The target was tubulin-specific chaperone A from Chlorella, a protein that assists tubulin folding. The site was a helical surface rich in glutamates, with lysines and exposed hydrophobic side chains among them, and the binder was an antibody Fv.

Target sequence: MSDEDKRSLKVKAGVVKRLRKELDMYAAEVATETAKVQQLRDAGADPHDIKYQENILAESSAMLPDTRQRLEEAFRELQGLVEELGDGLAGSEELVQAEEQIAAVQPLFA

Starting Fv: VH: EVQLQESGPSLVKPSQTLSLTCSVTGDSISAKAVSWIRKFPGNKLEYMGYIDYEGNSSYHPSLKSRISITRDTSKNQHYLQLSSVTTEDTATYYCANRRGTYWGEGTLVTVSA VL: DIVLTQSPATLSVTPGDSVSLSCRASQSVKKYLHWYQQKSHESPRLLIKYVSLLMSGIPSRFSGSGSGTDFTLSINSVETEDFGMYFCQQSNETLGTFGGGTKLEIK

Predicted complex (target, then binder):
């Protein structure tokens, strides 16, 4: 029970940590592509080149809502597991890590 | 998860038209916009062209006179046609999403008499 | 047209070595430079976008650096699964071009 509970907590905290990194990655990608679109517009570039870059940005931008939704789901699952197991695993490394992930993500979904 | 799969003949005679299909499953955005890339013997990659979300195609200048990239959105399929092929068109042909994060398995097309 | 020149053409190493692969552009591609890996009989796999942005699922031993015309892909402590071809690609222009590749092989 305790080892299986620690394993479950570690796995779900890992999912949250991974999705946080993915969200940051897509946000950086979108920022770079937004700057490219603005650069082309400011330079008066060919409309076809601007449209091409806008389509690239649109593809990357679509990743943000999907990743954010997956992160919220993983975050809620981790919260629930910490509520269920917290008393029994107080002081464990797995619980500390899970609480750290919850604290890091909480502001995004307050 | 996006999945792409190329299909078509593996052998084409010179002067004929090479016709390939890319079937896309998973993401509706990637089903609308695809790039075609080919890899020659000797490991050279060539970006052949793409079709965008609105159905507009753009092609490598060296291929512009003999390439066509189209799609059928009801089937989530994209089509590459390359006319007047020569042995120099022998390559492995890939379709990929525009971001380059998903690629088909590739299909080897040999142009030989 | 923008030409990307990769060097060396072949790099022979032992697992555990750290390596750097070079990509030089004939004119500035700013930060619009990407890296792909292709193993034998596999499709290309995007490793890094925009010089240094590591893609999801790619091990942290991969990193990229550079700007303008001179770019580097670094692999810290090569693993056996890393052997294969590596290509750079620029997207500063529409219909981006690829470099000629570097083959990473076991010594």
């Amino acid at each position: 029970m305790s080892d299986e509970d620690k394993r479950s907590l570690k796995v779900k905290a890992g999912v949250v940590k991974r999705l946080r990194k993915e969200l940051d990655m897509y946000a950086a990608e979108v920022a770079t592509e937004t700057a490219k679109v603005q650069q082309l517009r400011d330079a008066g570039a060919d409309p076809h080149d601007i449209k091409y870059q806008e389509n690239i940005l649109a593809e990357s931008s679509a990743m943000l809502p999907d990743t954010r939704q997956r992160l919220e789901e993983a975050f809620r699952e981790l919260q629930g597991l910490v509520e269920e197991l917290g008393d029994g695993l107080a002081g464990s490394e797995e619980l500390v890590q899970a609480e750290e992930q919850i604290a890091a993500v909480q502001p995004l979904f307050a | 998860e996006v999945q792409l799969q190329e299909s078509g003949p593996s052998l084409v005679k010179p002067s004929q038209t090479l016709s390939l299909t890319c079937s896309v499953t998973g993401d509706s955005i990637s089903a609308k916009a695809v790039s075609w890339i080919r890899k020659f013997p000797g490991n050279k990659l060539e970006y052949m062209g793409y079709i965008d979300y609105e159905g507009n195609s753009s092609y490598h200048p060296s291929l512009k006179s003999r390439i066509s990239i189209t799609r059928d959105t009801s089937k989530n399929q994209h089509y590459l046609q390359l006319s007047s092929v020569t042995t120099e068109d022998t390559a492995t042909y890939y379709c990929a999403n525009r971001r380059g994060t998903y690629w088909g398995e590739g299909t080897l097309v040999t142009v030989s008499a | 047209d923008i030409v990307l020149t990769q060097s060396p053409a072949t790099l022979s190493v032992t697992p555990g070595d750290s390596v750097s692969l070079s990509c030089r552009a004939s004119q500035s591609v700013k930060k619009y430079l990407h890296w792909y890996q292709q193993k034998s009989h596999e499709s290309p796999r995007l490793l890094i976008k925009y010089v240094s942005l590591l893609m999801s699922g790619i091990p942290s031993r991969f990193s990229g650096s550079g700007s303008g015309t001179d770019f580097t892909l670094s692999i810290n402590s090569v693993e056996t699964e890393d052997f294969g071809m590596y290509f750079c690609q620029q997207s500063n222009e529409t219909l981006g071009t690829f470099g000629g590749g570097t083959k990473l092989e076991i010594k």

All structures and binding effects described here were predicted by computation, not measured. Binder residues carry H: or L: for the heavy or light chain and are numbered sequentially along each; target residues have no prefix. Each mutant was made from, and compared with, the incumbent, meaning the best design up to that point.

## Mutant 1: L:Y50L

With L:Y50L, the Fv was predicted to bind far less avidly. This CDR-L2 tyrosine had rested against E29, T32 and E33 and hydrogen-bonded to E33. Leucine offers neither a flat ring nor a hydroxyl, and both losses may have mattered, although the mutant could not be placed reliably on the target.

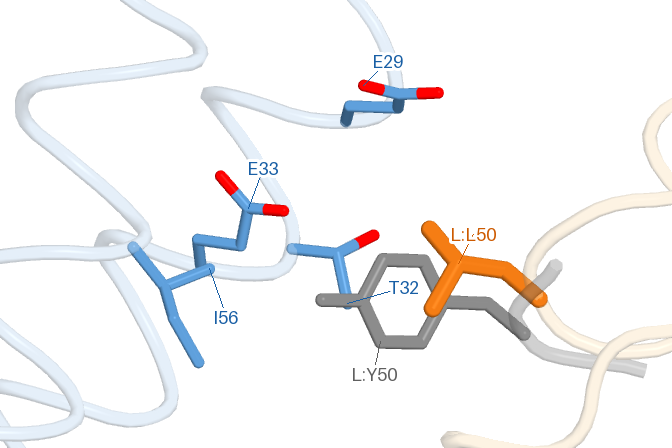
L:Y50L beside E29, T32, E33 and I56, with the old side chain gray, the new one orange and target residues blue. Each close-up shows one of several predicted models, with close polar atoms joined by dashes; a bond that most other predictions lack is treated as absent in the text.

## Mutant 2: H:R98K

Were H:R98K adopted, the target was expected to be held far more weakly. The CDR-H3 arginine had lain against Y52 and E59. Lysine preserved the charge, so charge alone apparently did not satisfy this position, but the modelled complex was too uncertain to reveal more.

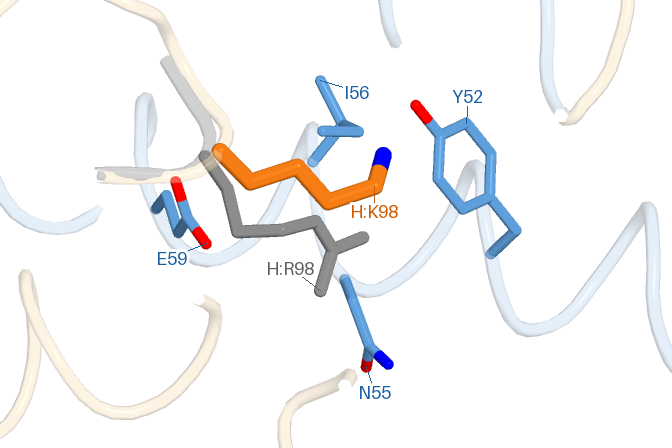
H:R98K laid onto the incumbent's pose, near Y52, N55, I56 and E59.

## Mutant 3: L:Y50H

Swapping in L:Y50H left a weaker predicted binder, with no dependable binding geometry. The penalty was smaller than for leucine, perhaps because histidine kept an aromatic ring while lacking tyrosine's reach toward E33.

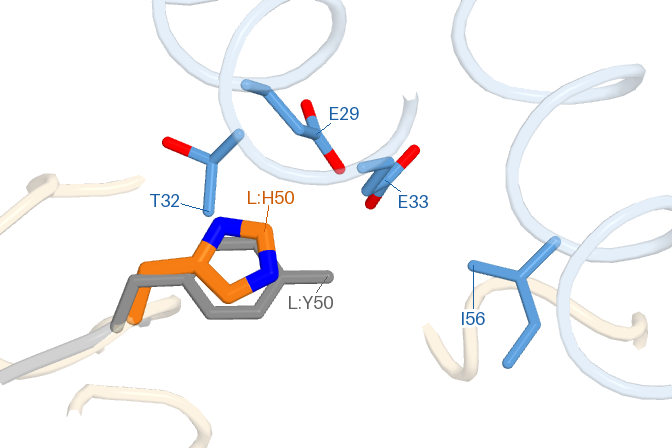
L:Y50H with E29, T32, E33 and I56.

## Mutant 4: H:E54W

The binder bearing H:E54W was predicted to stick less well than the incumbent. The CDR-H2 glutamate had packed against K51 and formed a salt bridge with it. A bulky, neutral tryptophan cannot pair charges, which plausibly explained the decline, though its position remained unresolved.

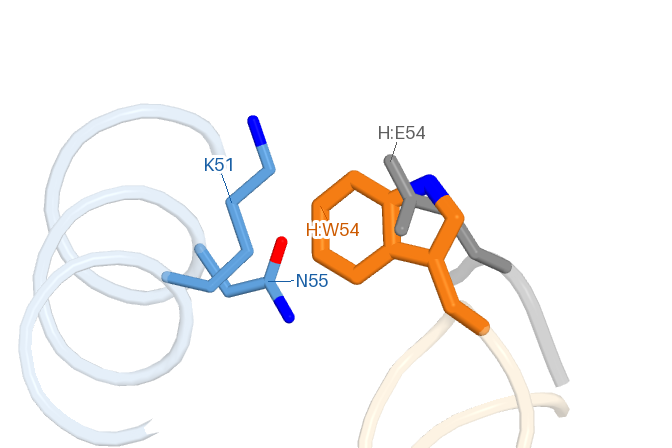
H:E54W near K51 and N55.

## Mutant 5: L:Y50N

With L:Y50N, computed binding was far less avid, and no trustworthy arrangement emerged. Asparagine can donate hydrogen bonds, but it was probably too short to replace tyrosine across E29, T32 and E33.

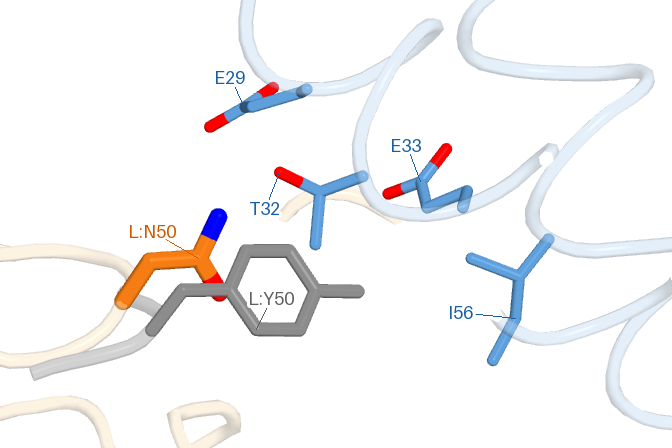
L:Y50N beside E29, T32, E33 and I56.

## Mutant 6: L:E93K

Were L:E93K adopted, the target was predicted to be held more tightly, and this mutant became the incumbent. Neither side chain at this CDR-L3 position touched the target consistently. Elsewhere, H:D52 met N55 and L:Y32 gained a hydrogen bond to Q39, while H:Y53 reached A58 but lost its hydrogen bond to E59. Reversing a negative charge may have eased long-range repulsion from the acidic target.

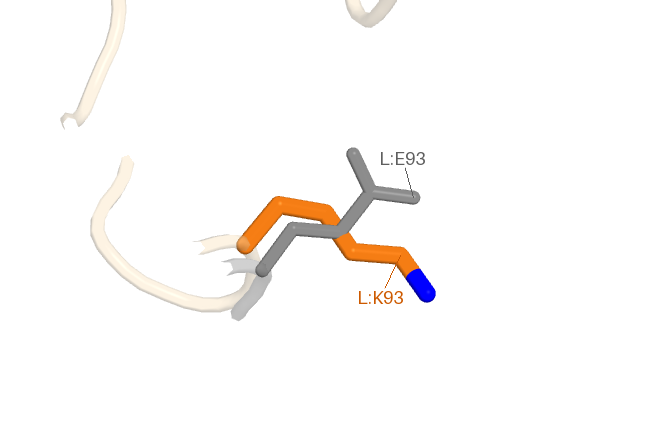
L:E93K, with no target residue near enough to be drawn.

## Mutant 7: H:D52E

Swapping in H:D52E weakened predicted binding. The CDR-H2 aspartate had packed against N55, whereas glutamate hydrogen-bonded to it. However, H:Y53 lost contact with N55 and A58, and H:R98 with I56. The extra methylene seemed to buy a polar bond at the cost of neighbouring packing.

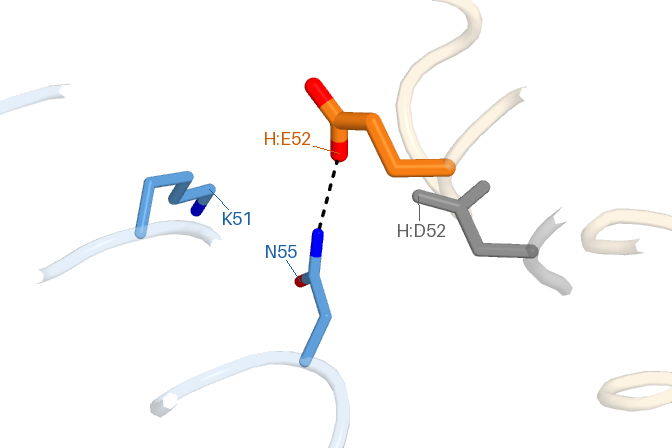
H:D52E near K51 and N55.

## Mutant 8: L:Y50V

The binder bearing L:Y50V was expected to stick far worse than the incumbent, in which tyrosine covered T32 and E33 and hydrogen-bonded to E33. The mutant's placement was uncertain, but small, nonpolar valine could not make that bond and probably covered less of the helix.

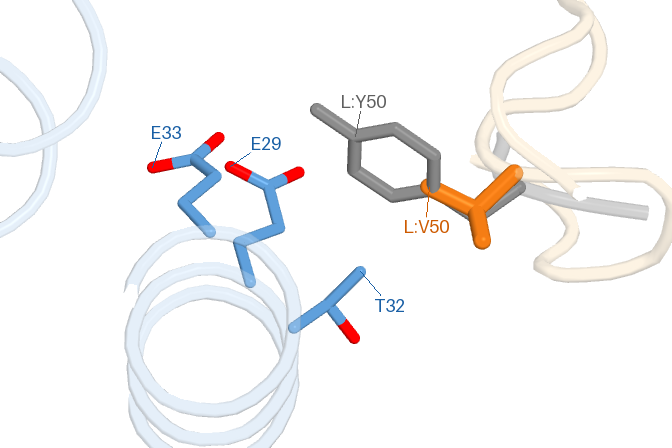
L:Y50V with E29, T32 and E33.

## Mutant 9: H:I29T

With H:I29T, the Fv was predicted to bind about as before, so the incumbent stayed. The CDR-H1 isoleucine had touched E59, while the smaller threonine made no lasting contact. Also lost were the packing of H:D52 on N55 and H:Y53 on A58, and the L:Y32 hydrogen bond to Q39. These had all appeared with L:E93K, suggesting that they contributed little to its benefit.

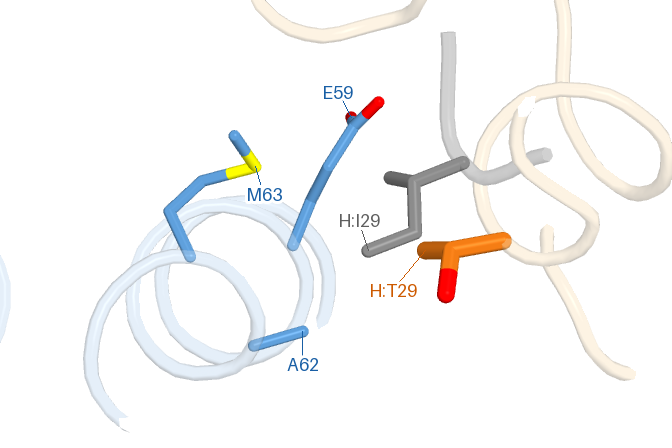
H:I29T near E59, A62 and M63.

## Mutant 10: H:Y53R

Were H:Y53R adopted, a tighter hold was expected, and it joined L:E93K in the incumbent. The CDR-H2 tyrosine had leaned on N55 and A58; arginine instead lay against E59 and formed a salt bridge. That pairing apparently outweighed losing the L:Y32 bond to Q39 and bringing H:D27 near the similarly charged D66.

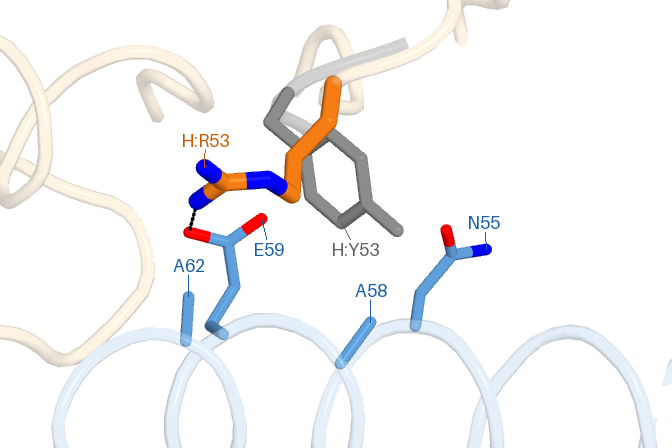
H:Y53R with N55, A58, E59 and A62.

## Mutant 11: H:R99Q

Swapping in H:R99Q left a far weaker predicted binder. This CDR-H3 arginine had formed a salt bridge with E29 while packing against Y26, E59 and M63, thereby spanning two helical segments. Shorter, neutral glutamine only grazed those residues and S60, implying that charge, reach or both were important.

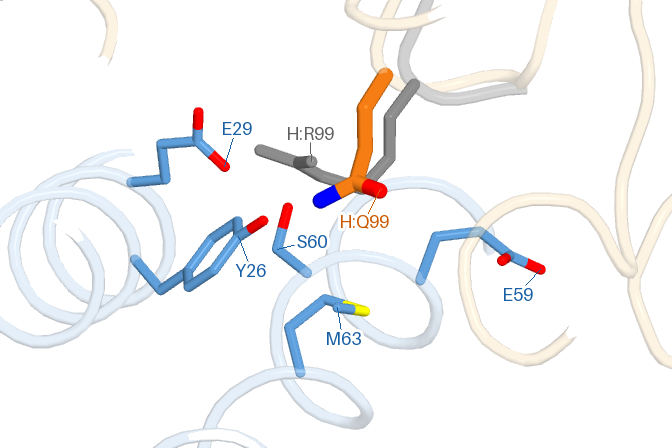
H:R99Q among Y26, E29, E59, S60 and M63.

## Mutant 12: L:Y50H

The binder bearing L:Y50H, now alongside L:E93K/H:Y53R, was predicted to stick worse than the incumbent. Histidine retained the packing on E29, T32 and E33, and L:K31 gained contact with T32, but the hydrogen bond to E33 vanished. Together with the larger penalties for leucine, asparagine and valine, this suggested that both ring and hydroxyl contributed.

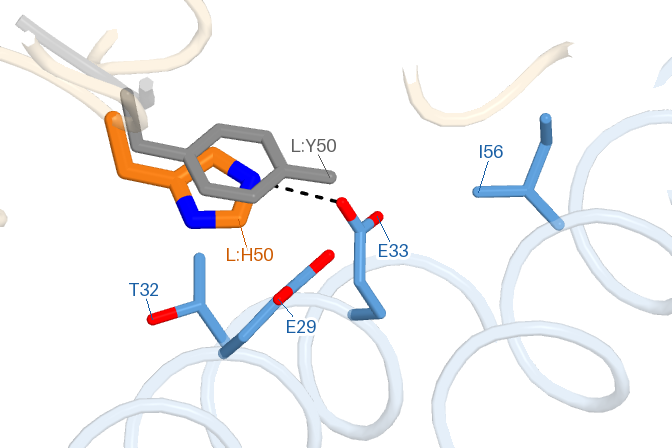
L:Y50H against E29, T32, E33 and I56.

## Mutant 13: H:R98L

With H:R98L, the Fv was predicted to bind more avidly, and the substitution was carried forward. In the incumbent, arginine had packed only against E59. Leucine nestled against Y52, N55 and I56 and made a backbone hydrogen bond to E59. A branched hydrophobic side chain probably suited the Y52 and I56 patch better than either arginine or lysine.

The surroundings shifted too. H:Y50 gained a hydrogen bond to the target's H48, and H:R53 traded packing on E59 for packing and a backbone hydrogen bond with N55. H:D52 left N55, and H:D27 no longer sat close to D66.

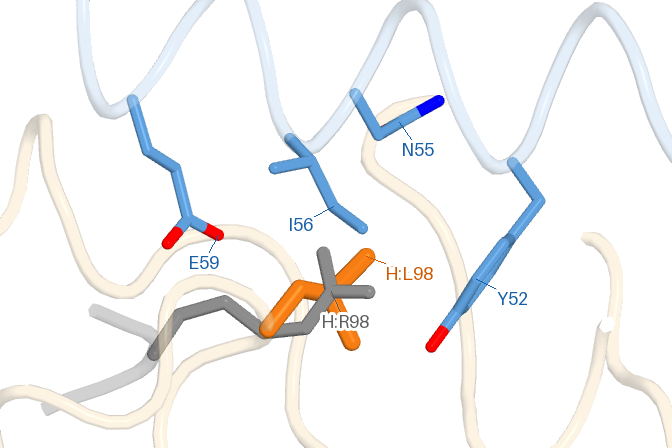
H:R98L with Y52, N55, I56 and E59.

## Mutant 14: L:L53Y

Were L:L53Y adopted, the predicted hold would be far weaker. The CDR-L2 leucine had covered M25, A28 and E29, but tyrosine kept only A28. H:Y50 and H:S58 lost contacts with H48, and the L:S91 backbone hydrogen bond moved from K36 to Q53. New contacts from H:R53 to A58 and L:N92 to K36 did not compensate. The ring was probably too bulky here and disturbed the wider interface.

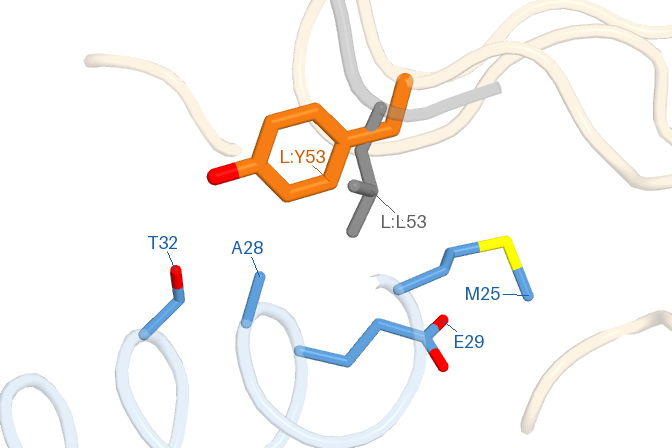
L:L53Y beside M25, A28, E29 and T32.

## Mutant 15: L:S91D

Swapping in L:S91D left predicted binding roughly unchanged, and it was not kept. In CDR-L3, aspartate preserved serine's backbone hydrogen bond to K36 and added packing and a hydrogen bond with Y52. Meanwhile, H48 lost its hydrogen bond with H:Y50 and its packing with H:S58, so gains and losses may have cancelled.

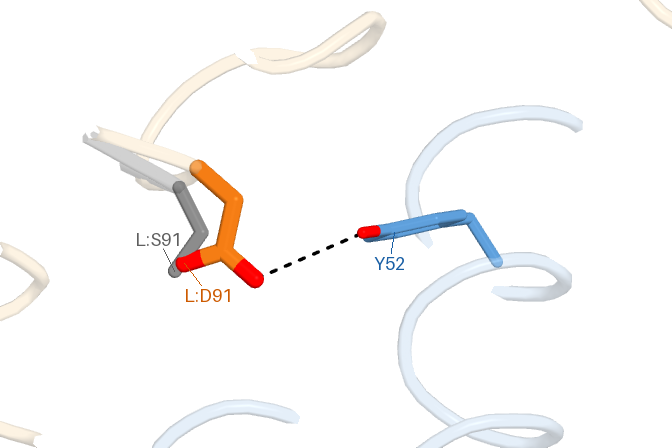
L:S91D next to Y52.

## Mutant 16: L:L53M

The binder bearing L:L53M was computed to stick less well than the incumbent. Methionine touched M25, A28 and E29 as leucine had, so local contacts did not explain the decline. Farther away, H:Y50 and H:S58 again lost contacts with H48, and L:T94 lost its hydrogen bond to D49. Compact leucine may have seated the Fv better than flexible methionine or bulky tyrosine.

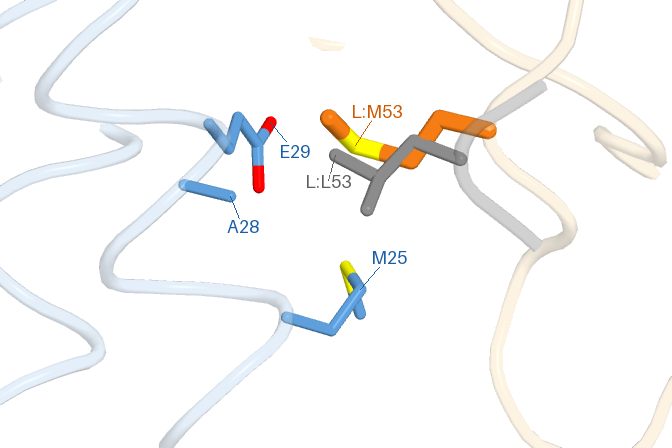
L:L53M with M25, A28 and E29.

## The final design and what the target favored

The best design carried L:E93K/H:Y53R/H:R98L. It was predicted to bind far better than the starting Fv, and its interface was modelled with confidence.

Final Fv: VH: EVQLQESGPSLVKPSQTLSLTCSVTGDSISAKAVSWIRKFPGNKLEYMGYIDREGNSSYHPSLKSRISITRDTSKNQHYLQLSSVTTEDTATYYCANLRGTYWGEGTLVTVSA VL: DIVLTQSPATLSVTPGDSVSLSCRASQSVKKYLHWYQQKSHESPRLLIKYVSLLMSGIPSRFSGSGSGTDFTLSINSVETEDFGMYFCQQSNKTLGTFGGGTKLEIK

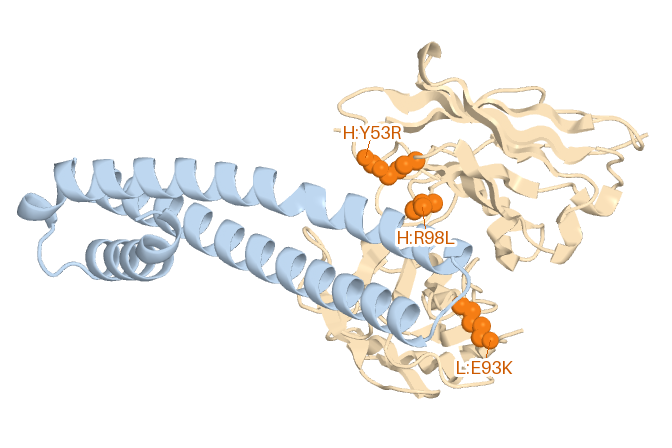
The final complex, with the target pale blue, the binder pale orange and the L:E93K/H:Y53R/H:R98L side chains as orange spheres.

The predictions favored positive charge toward this acidic surface, especially arginine at H:99 against E29, where L:K49 also formed salt bridges to E29 and E33. Lysine was preferred at L:93 without steady contact, and arginine at H:53, although its final partner was N55. Local chemistry still mattered: H:54 favored glutamate opposite K51, and H:98 favored leucine against Y52 and I56. In CDR-L2, the preferred residues were tyrosine at L:50, providing a ring and a hydrogen bond to E33, and leucine at L:53, fitting M25, A28 and E29.

The predictions argued against neutralizing H:R99, shrinking L:Y50, lengthening L:L53 or H:D52, and placing tryptophan at H:54 or lysine at H:98. An added hydrogen bond did not guarantee better predicted binding when packing was lost elsewhere.